Our target is a GP-PDE domain-containing protein from Thermoprotei: MRRVTQLKRKFILTGHRGAEALAPENTLPSFLKALECGATGIEFDVRRTLDGVAVIAHDDELDRVAGVNLKVSESRYSDLQKVRVGGLARVPTLREVLALAKGRLYVDIEIKVQGVEEEVAEALRELDMLDEALVTSFLPAPLEKLRKLEPQLDIGVLVEEWDDEYLDIARRLGAVAILPSHEILTRDLVAKIKREGYSVITWTVNSLEEAERLVEMGVDGIITDNPCLLKPIREKAAL

Our starting nanobody, numbered sequentially like the target, is: EVQLVESGGGVVQPGGSLRLSCVASRILRKYNDKAWYRQTPGNQRDWLATIGYTGRTYYADSVKGRFTVSRDNAKNTVYLQMNSLRPEDTALYYCRDNDQEYWGQGTLVTVSS

Predicted complex (target, then binder):
Amino acid sequence: MRRVTQLKRKFILTGHRGAEALAPENTLPSFLKALECGATGIEFDVRRTLDGVAVIAHDDELDRVAGVNLKVSESRYSDLQKVRVGGLARVPTLREVLALAKGRLYVDIEIKVQGVEEEVAEALRELDMLDEALVTSFLPAPLEKLRKLEPQLDIGVLVEEWDDEYLDIARRLGAVAILPSHEILTRDLVAKIKREGYSVITWTVNSLEEAERLVEMGVDGIITDNPCLLKPIREKAAL
Amino acid sequence: EVQLVESGGGVVQPGGSLRLSCVASRILRKYNDKAWYRQTPGNQRDWLATIGYTGRTYYADSVKGRFTVSRDNAKNTVYLQMNSLRPEDTALYYCRDNDQEYWGQGTLVTVSS
């Protein structure tokens, strides 16, 4: 039984890893920058430490973002507390980011690998943020597990290349959104997805011209590296 | 099965240039972040460069200004242009898919006179 459910918000301007173009990715300063720029949501990547703590980082290796030869999956949380992203910010925990976002920003929590689902569900429940969150993945399996763990959770399916099977996948998961790459979207595809009852959130859009085109096509949200650049789109899409 | 295939390694004189390629299989998503690492015998892999989906690049201090990472998303391929090569750049060079967490098999670069 598919419920007719869409995202609570009319249009979502989401900062990718926060405001990745303006501040160190996946850090509290980056998420605050996105809020300052007028973003209504943030997107971030969740990983699990060796001792089971959910933290926010895109790469398992911390060389690129912090200049240290450590892996999140092979480190205890206590060892990560000393790491500095962009030379100044800590690797945040999921709970720290959720506490910052609560009541201010919708959160798009991307699951890249299995094994963090229980920590995500528990954090959202304990912080009373189930209504402010969308959990997304390219992988159906983590989403299936999260649906079982938390029947009320909003779930979105990330899509790189379109196949009609994604409508069946979204239906089975009880998803509220499908998140296609902006490069595959057409007016007809947006209409098709929305006709089936799903919100359309697209990624990663870093040009105002492209964002305007996508809003005119009827997308319900945009994920961007630079929310300040795309701030005008939020006002236009509200109409 | 092999998900990432590096090529373009070889022998070059100091001061020379090489261009490495990394072709990702169709199993890997086209828009994943990709990185280059290198390794000498008995040492850990050293991070060199990363290129994100939207083309944003990052470099280790040891190669900044000499190496350039780029990508051709239509071909699911990333490149490492290596200029002003030095004997200490001799290593096995690896491609990394950061999102799906695969390593390539490596391509050997030797810089010697």

Every structure and binding effect we discuss comes from computation, and none has been measured.

## Candidate 1: Y31N

We begin in the binder's CDR1 with Y31N. The tyrosine rests against target E160 and E183 and hydrogen bonds to E183.

The variant is predicted to associate more readily than the starting design, so it becomes our template, the design we build on. N31 makes a backbone hydrogen bond to E160 and lies against E160 and target W203, while binder Y53 now reaches E183. A smaller side chain probably lets the loop settle closer.

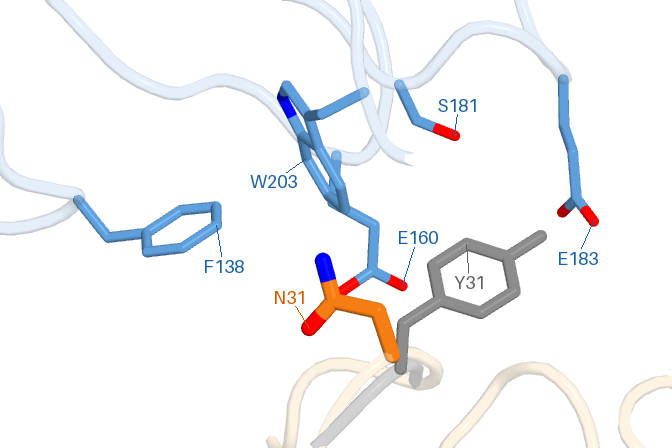
Here is Y31N, with the old side chain gray, the new one orange, and target E160, E183 and W203 blue. Throughout, dashed lines are the polar contacts of just the one model drawn; only those that persist from model to model count as bonds in the text.

## Candidate 2: Y53K, N98S

Next we pair Y53K in CDR2 with N98S in CDR3. Y53 touches and hydrogen bonds to target E183, and N98 sits against target D59.

For this binder, predicted association is strongly disfavored relative to the template, which we keep. No reliable bound arrangement emerges. Losing the ring at 53 may matter, but we cannot separate the two changes.

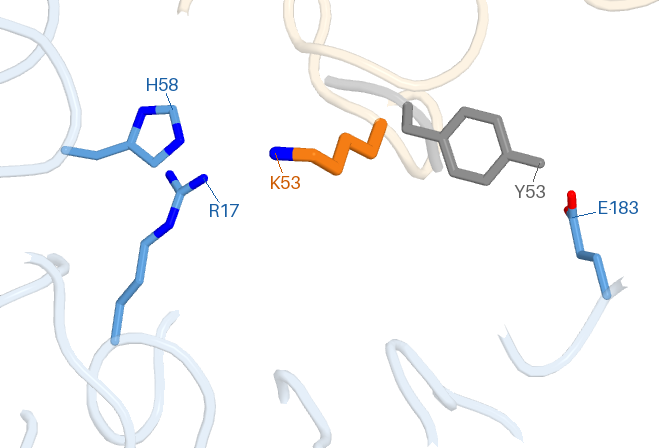
Y53K is overlaid on the template's pose, near target R17, H58 and E183.

## Candidate 3: T50I, R56Y, Y58W, D99N

Now take T50I, R56Y and Y58W in CDR2, with D99N in CDR3. T50 and Y58 lean on target R64, and R56 and Y58 hydrogen bond to target E20. D99 forms a salt bridge with target K112 and a hydrogen bond with target H58.

With these changes, the binder is expected to bind far less readily, and the template stays. Its placement is uncertain, though removing two charged partners while adding bulk is a plausible cause.

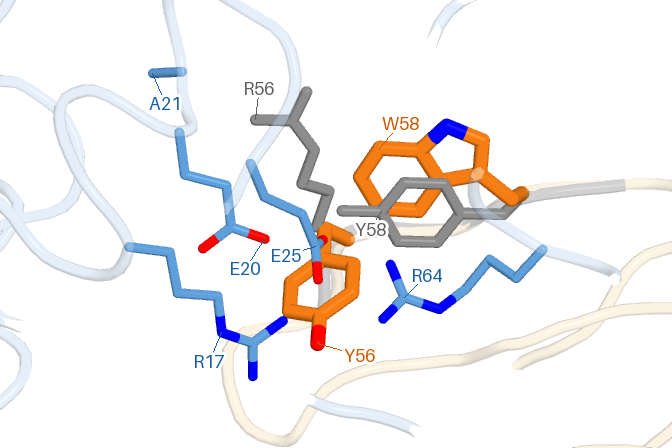
Y58W and R56Y are overlaid on the template's pose, beside target E20 and R64.

## Candidate 4: L28V, K30R, N31L, Y58H

This candidate combines L28V, K30R and N31L in CDR1 with Y58H in CDR2. L28 has no lasting contact. K30 and N31 make backbone hydrogen bonds to target E160, with K30 also pairing with target E161 and N31 touching target W203. Y58 meets target E20 and R64.

The variant associates more readily in the prediction, and all four changes enter the template. R30 keeps the lysine's contacts and adds a salt bridge to target E183, while L31 keeps the asparagine's and adds packing against E183. V28 stays out of the interface, and binder H58 holds R64 but loses the E20 hydrogen bond. Fuller coverage of the acidic patch may explain the gain, although no single change can take the credit.

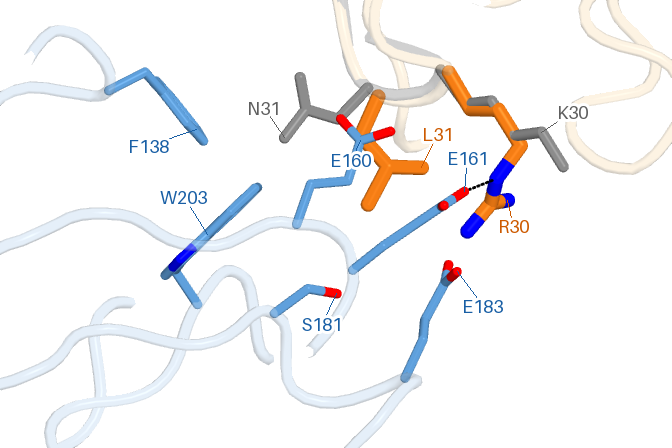
N31L and K30R appear with target E160, E161, E183 and W203.

## Candidate 5: N98W

Consider N98W alone, replacing the CDR3 asparagine that lies against target D59.

For the binder carrying N98W, computed association is heavily disfavored, so we keep the template. W98 still touches D59, but binder D99 loses its hydrogen bond to target H58, and binder E101 loses its salt bridge to target R47. Binder R29 gains a bridge to target E160, apparently too little to compensate. The large indole probably pushes CDR3 out of position.

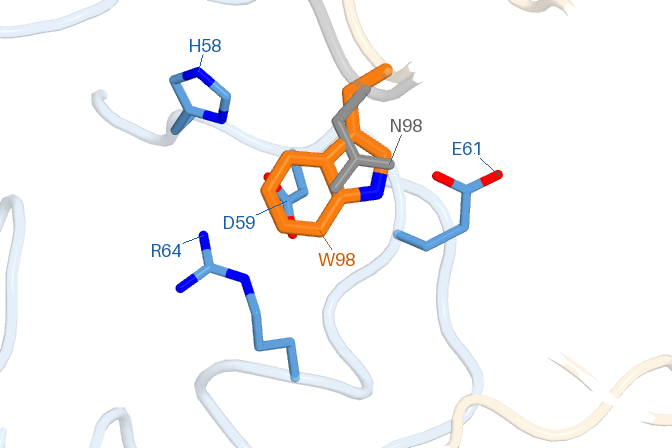
N98W appears among target H58, D59, E61 and R64.

## Candidate 6: R30S, D33Q, H58Y, D99S

R30S, D33Q, H58Y and D99S span all three loops. R30 bridges to target E161 and E183, D33 to target R17, and D99 to target K112. Binder H58 rests on target R64.

So altered, the binder is predicted to bind much less readily, and we set it aside. There is no dependable complex to inspect, but neutralizing three salt-bridging residues at once is a likely reason.

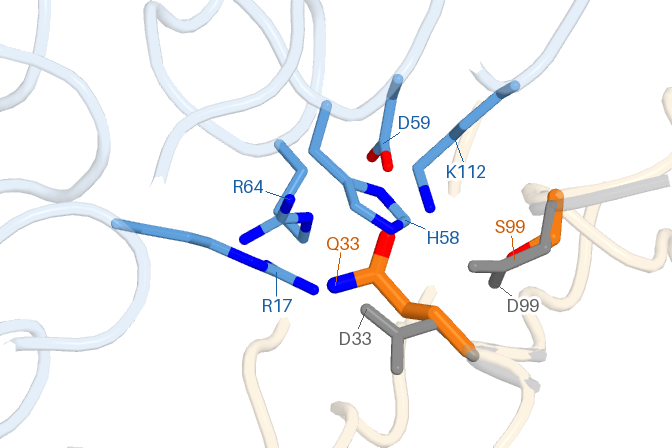
D99S and D33Q are overlaid on the template's pose, near target R17, H58 and K112.

## Candidate 7: R29I, L31Q, D33N, R56K

Here we have R29I, L31Q and D33N in CDR1, plus R56K in CDR2. R29 lies along target F138 and E160, and L31 against target E160, E183 and W203. D33 pairs with target R17, and R56 hydrogen bonds to the backbone of target E20.

This variant is modelled to associate far less readily than the template, which stands. Its position is unresolved. Lost charge at 29 or 33, or a polar group at 31, could each contribute.

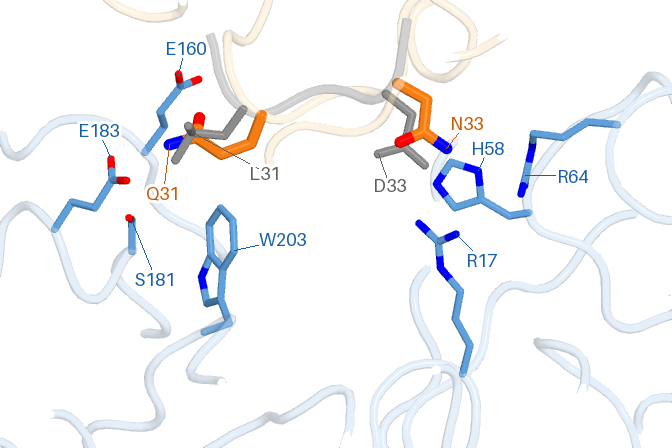
L31Q and D33N appear with target R17, E160, E183 and W203.

## Candidate 8: R29K, R30I, L31F, Y53F

The next set is R29K, R30I, L31F and Y53F. The three CDR1 residues cover the target's F138, W203 and acidic patch. In the current template, Y53 touches target W203 and T204 and hydrogen bonds to the T204 backbone.

For this combination, predicted association is sharply disfavored, and the template is unchanged. Without a trustworthy pose we can only reason from chemistry: isoleucine cannot form salt bridges, and phenylalanine may crowd position 31 and offers no hydroxyl at 53.

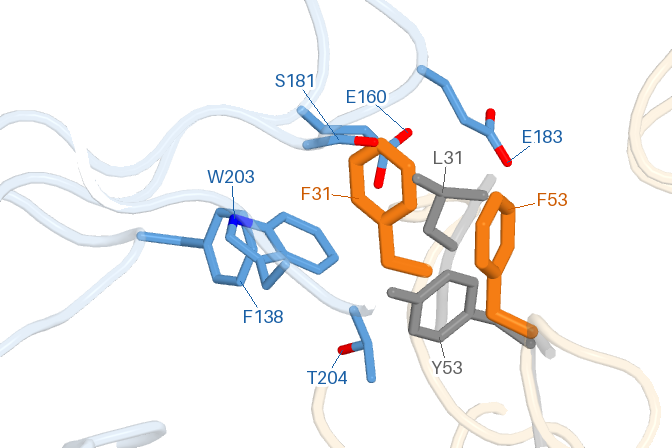
L31F and Y53F are overlaid on the template's pose, near target E160, W203 and T204.

## Candidate 9: E101K

E101K reverses a charge in CDR3, where the glutamate forms a salt bridge with target R47.

With lysine there, the binder is expected to bind far less readily, so glutamate stays. K101 puts a positive charge close to R47, and binder N98 loses touch with target D59. Attraction has become repulsion, which probably outweighs a new bridge between binder R56 and target D225.

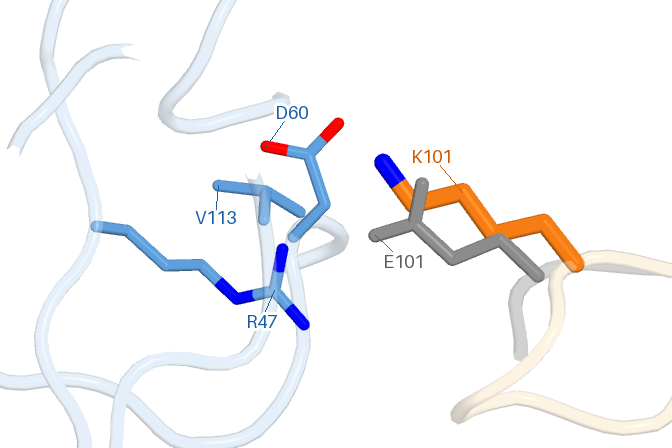
E101K appears beside target R47, D60 and V113.

## Candidate 10: R56V, H58Y, N98I, D99T

Now R56V and H58Y in CDR2 join N98I and D99T in CDR3. Binder R56 and H58 contact target E20 and R64, respectively. N98 touches target D59, and D99 engages the target's K112 and H58.

The variant associates much less readily in the computation, and we retain the template. No convincing binding mode appears. As in candidates 3 and 6, D99 is lost, which makes it a suspect, though other changes accompany it each time.

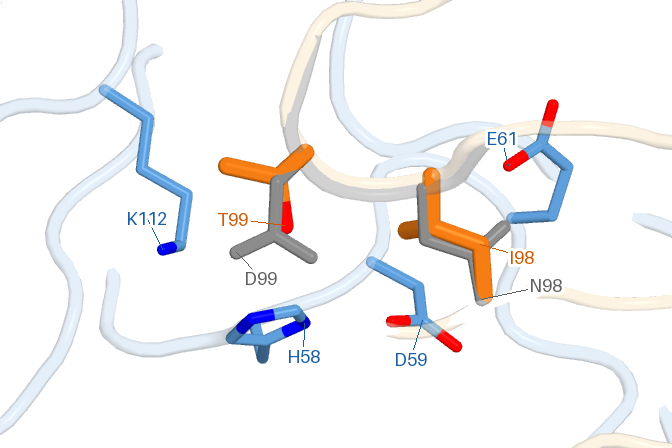
N98I and D99T are overlaid on the template's pose, near target H58, D59 and K112.

## Candidate 11: T50I

Let us look at T50I by itself. This CDR2 threonine sits against target R64.

For the binder carrying T50I, modelled association is strongly disfavored, and threonine stays. I50 still touches R64, and binder N98 even gains a hydrogen bond to target D59. The contacts do not explain this loss.

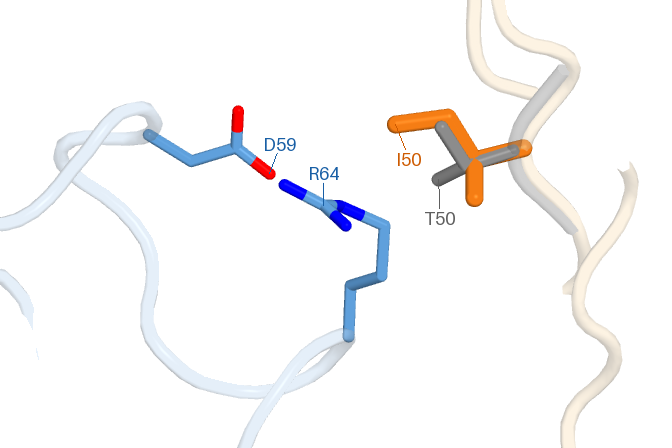
T50I appears with target D59 and R64.

## Candidate 12: R29G, R30K

Back in CDR1, we try R29G with R30K. R29 lies across target F138 and E160, while R30 bridges to target E161 and E183.

With this pair, the binder is predicted to bind far less readily, and neither change is kept. The complex is poorly defined. Since earlier templates accommodate lysine at 30, suspicion falls on glycine, which removes packing and may loosen the loop.

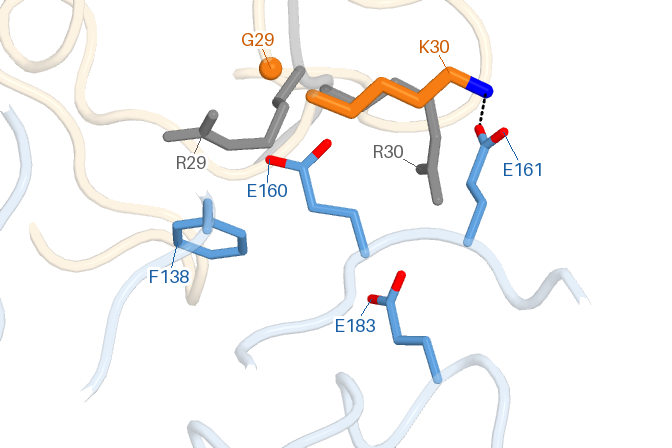
R30K and R29G appear with target F138, E160, E161 and E183.

## Candidate 13: R29F

R29F alone puts an aromatic ring where the arginine meets target F138 and E160.

This variant is expected to associate far less readily than the template, so arginine remains. We get no secure placement, but this time the effect belongs to position 29. Arginine may suit it by laying a flexible chain along F138 while bringing positive charge near E160.

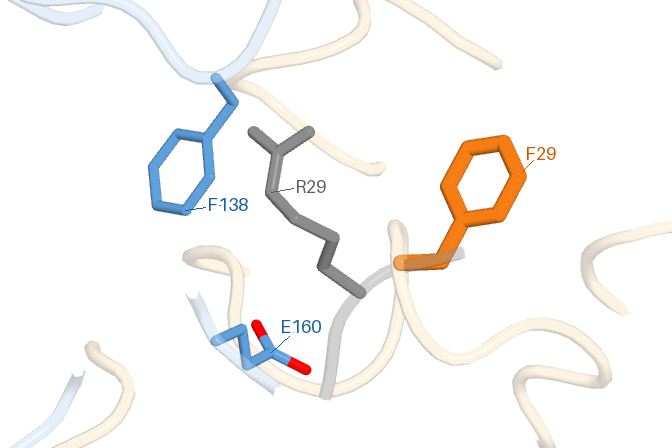
R29F is overlaid on the template's pose, beside target F138 and E160.

## Candidate 14: N98T

With N98T, we revisit the CDR3 asparagine that touches target D59.

For this binder, predicted association is about on par with the template, and we keep N98. T98 makes the same contact with D59. Unlike tryptophan, this compact polar residue seems to fit without disturbing its neighbors.

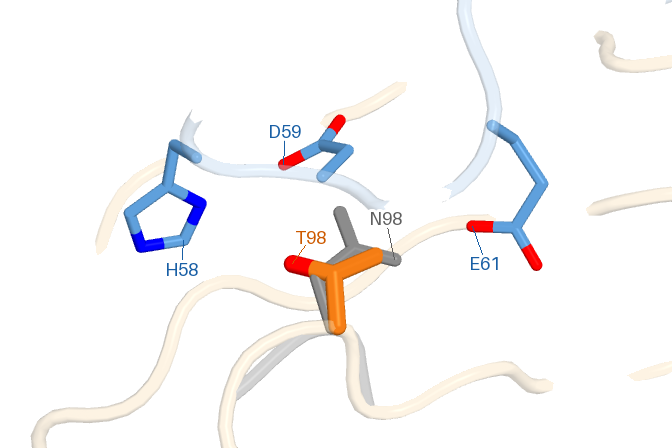
N98T appears with target H58, D59 and E61.

## Candidate 15: R30N, H58A

Next come R30N and H58A. R30 has its two salt bridges and its backbone hydrogen bond at the target's acidic patch, and binder H58 leans on target R64.

With both shortened, the binder is computed to bind much less readily, and the template holds. We cannot place it reliably. Lost charge pairing, lost ring packing, or both may be responsible.

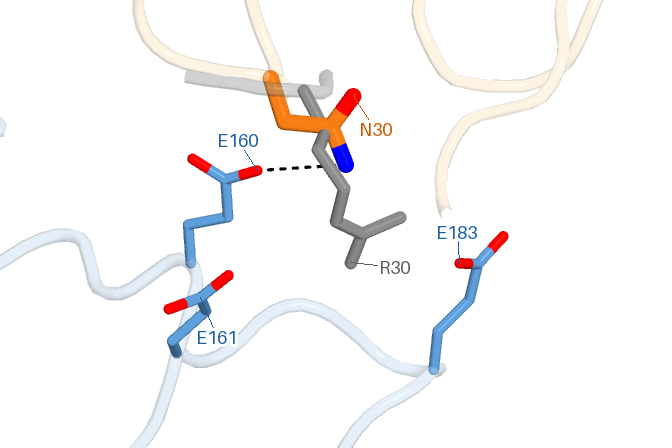
R30N appears near target E160, E161 and E183.

## Candidate 16: Y53H, T57L

In CDR2, we combine Y53H and T57L. Y53 touches target W203 and T204 and hydrogen bonds to the T204 backbone. T57 has no consistent target contact.

The variant is predicted to associate more readily, and both changes join the template. H53 keeps both packing partners and hydrogen bonds to T204, and binder T54 regains contact with T204. L57 stays off the target. The smaller ring may seat the loop more snugly, but an indirect effect of L57 is also possible.

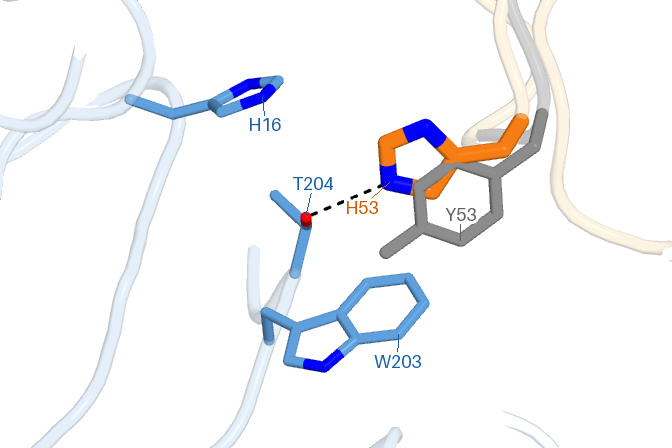
Y53H appears with target H16, W203 and T204.

## Candidate 17: D33A

D33A removes a CDR1 carboxylate with mixed surroundings. It pairs with target R17 and touches target H58, but also lies near the negative charge of target D59.

For the binder carrying D33A, computed association is heavily disfavored, so aspartate stays. The nanobody adopts a different pose, with A33 only grazing target E196 and G197. The R17 salt bridge probably anchors the binder and is worth more than any relief from repulsion.

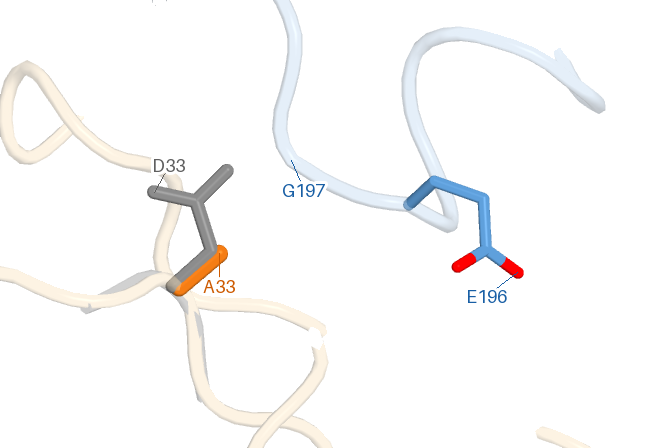
D33A appears near target E196 and G197, with the old binder laid onto the new pose.

## What this target wants

Our best design is candidate 16, predicted to bind far more readily than the start. It carries L28V, K30R, Y31L, Y53H, T57L and Y58H.

Its sequence is: EVQLVESGGGVVQPGGSLRLSCVASRIVRRLNDKAWYRQTPGNQRDWLATIGHTGRLHYADSVKGRFTVSRDNAKNTVYLQMNSLRPEDTALYYCRDNDQEYWGQGTLVTVSS

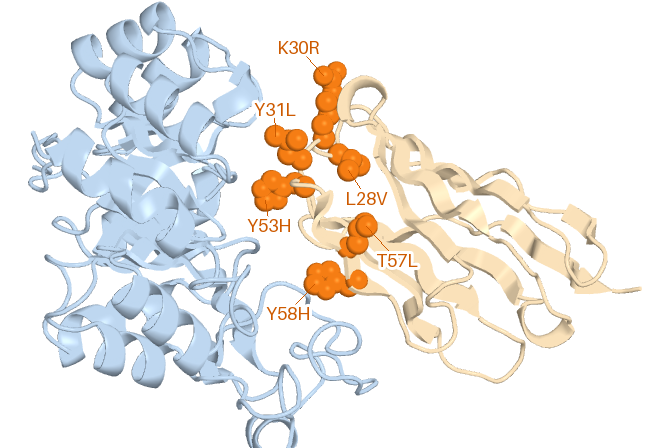
The whole final complex shows the target in pale blue, the binder in pale orange, and side chains that differ from the start as orange spheres.

The predictions favor a binder that matches the target's charges patch by patch. In CDR1, that means arginine at 29 against target F138 and E160, arginine at 30 toward target E161, and aspartate at 33 for target R17. In CDR3, it means acidic residues at 99 and 101 for target K112 and R47. Single changes support 29, 33 and 101, while the case for 30 and 99 rests on combinations.

Between these charges, the predictions favor modest size: leucine at 31 against target W203, threonine at 50 against target R64, and asparagine or threonine at 98 beside target D59. Histidines at 53 and 58 fit against target T204 and R64, though neither is tested alone.

Binder R56 holds target E20 and R96 pairs with target E61, while framework Q44 meets target N69 and W47 covers target D63 and R64. Their individual importance remains untested.

To preserve predicted binding, avoid neutralizing or reversing the paired charges, putting great bulk at 98, or making the hydrophobic swaps R29F and T50I.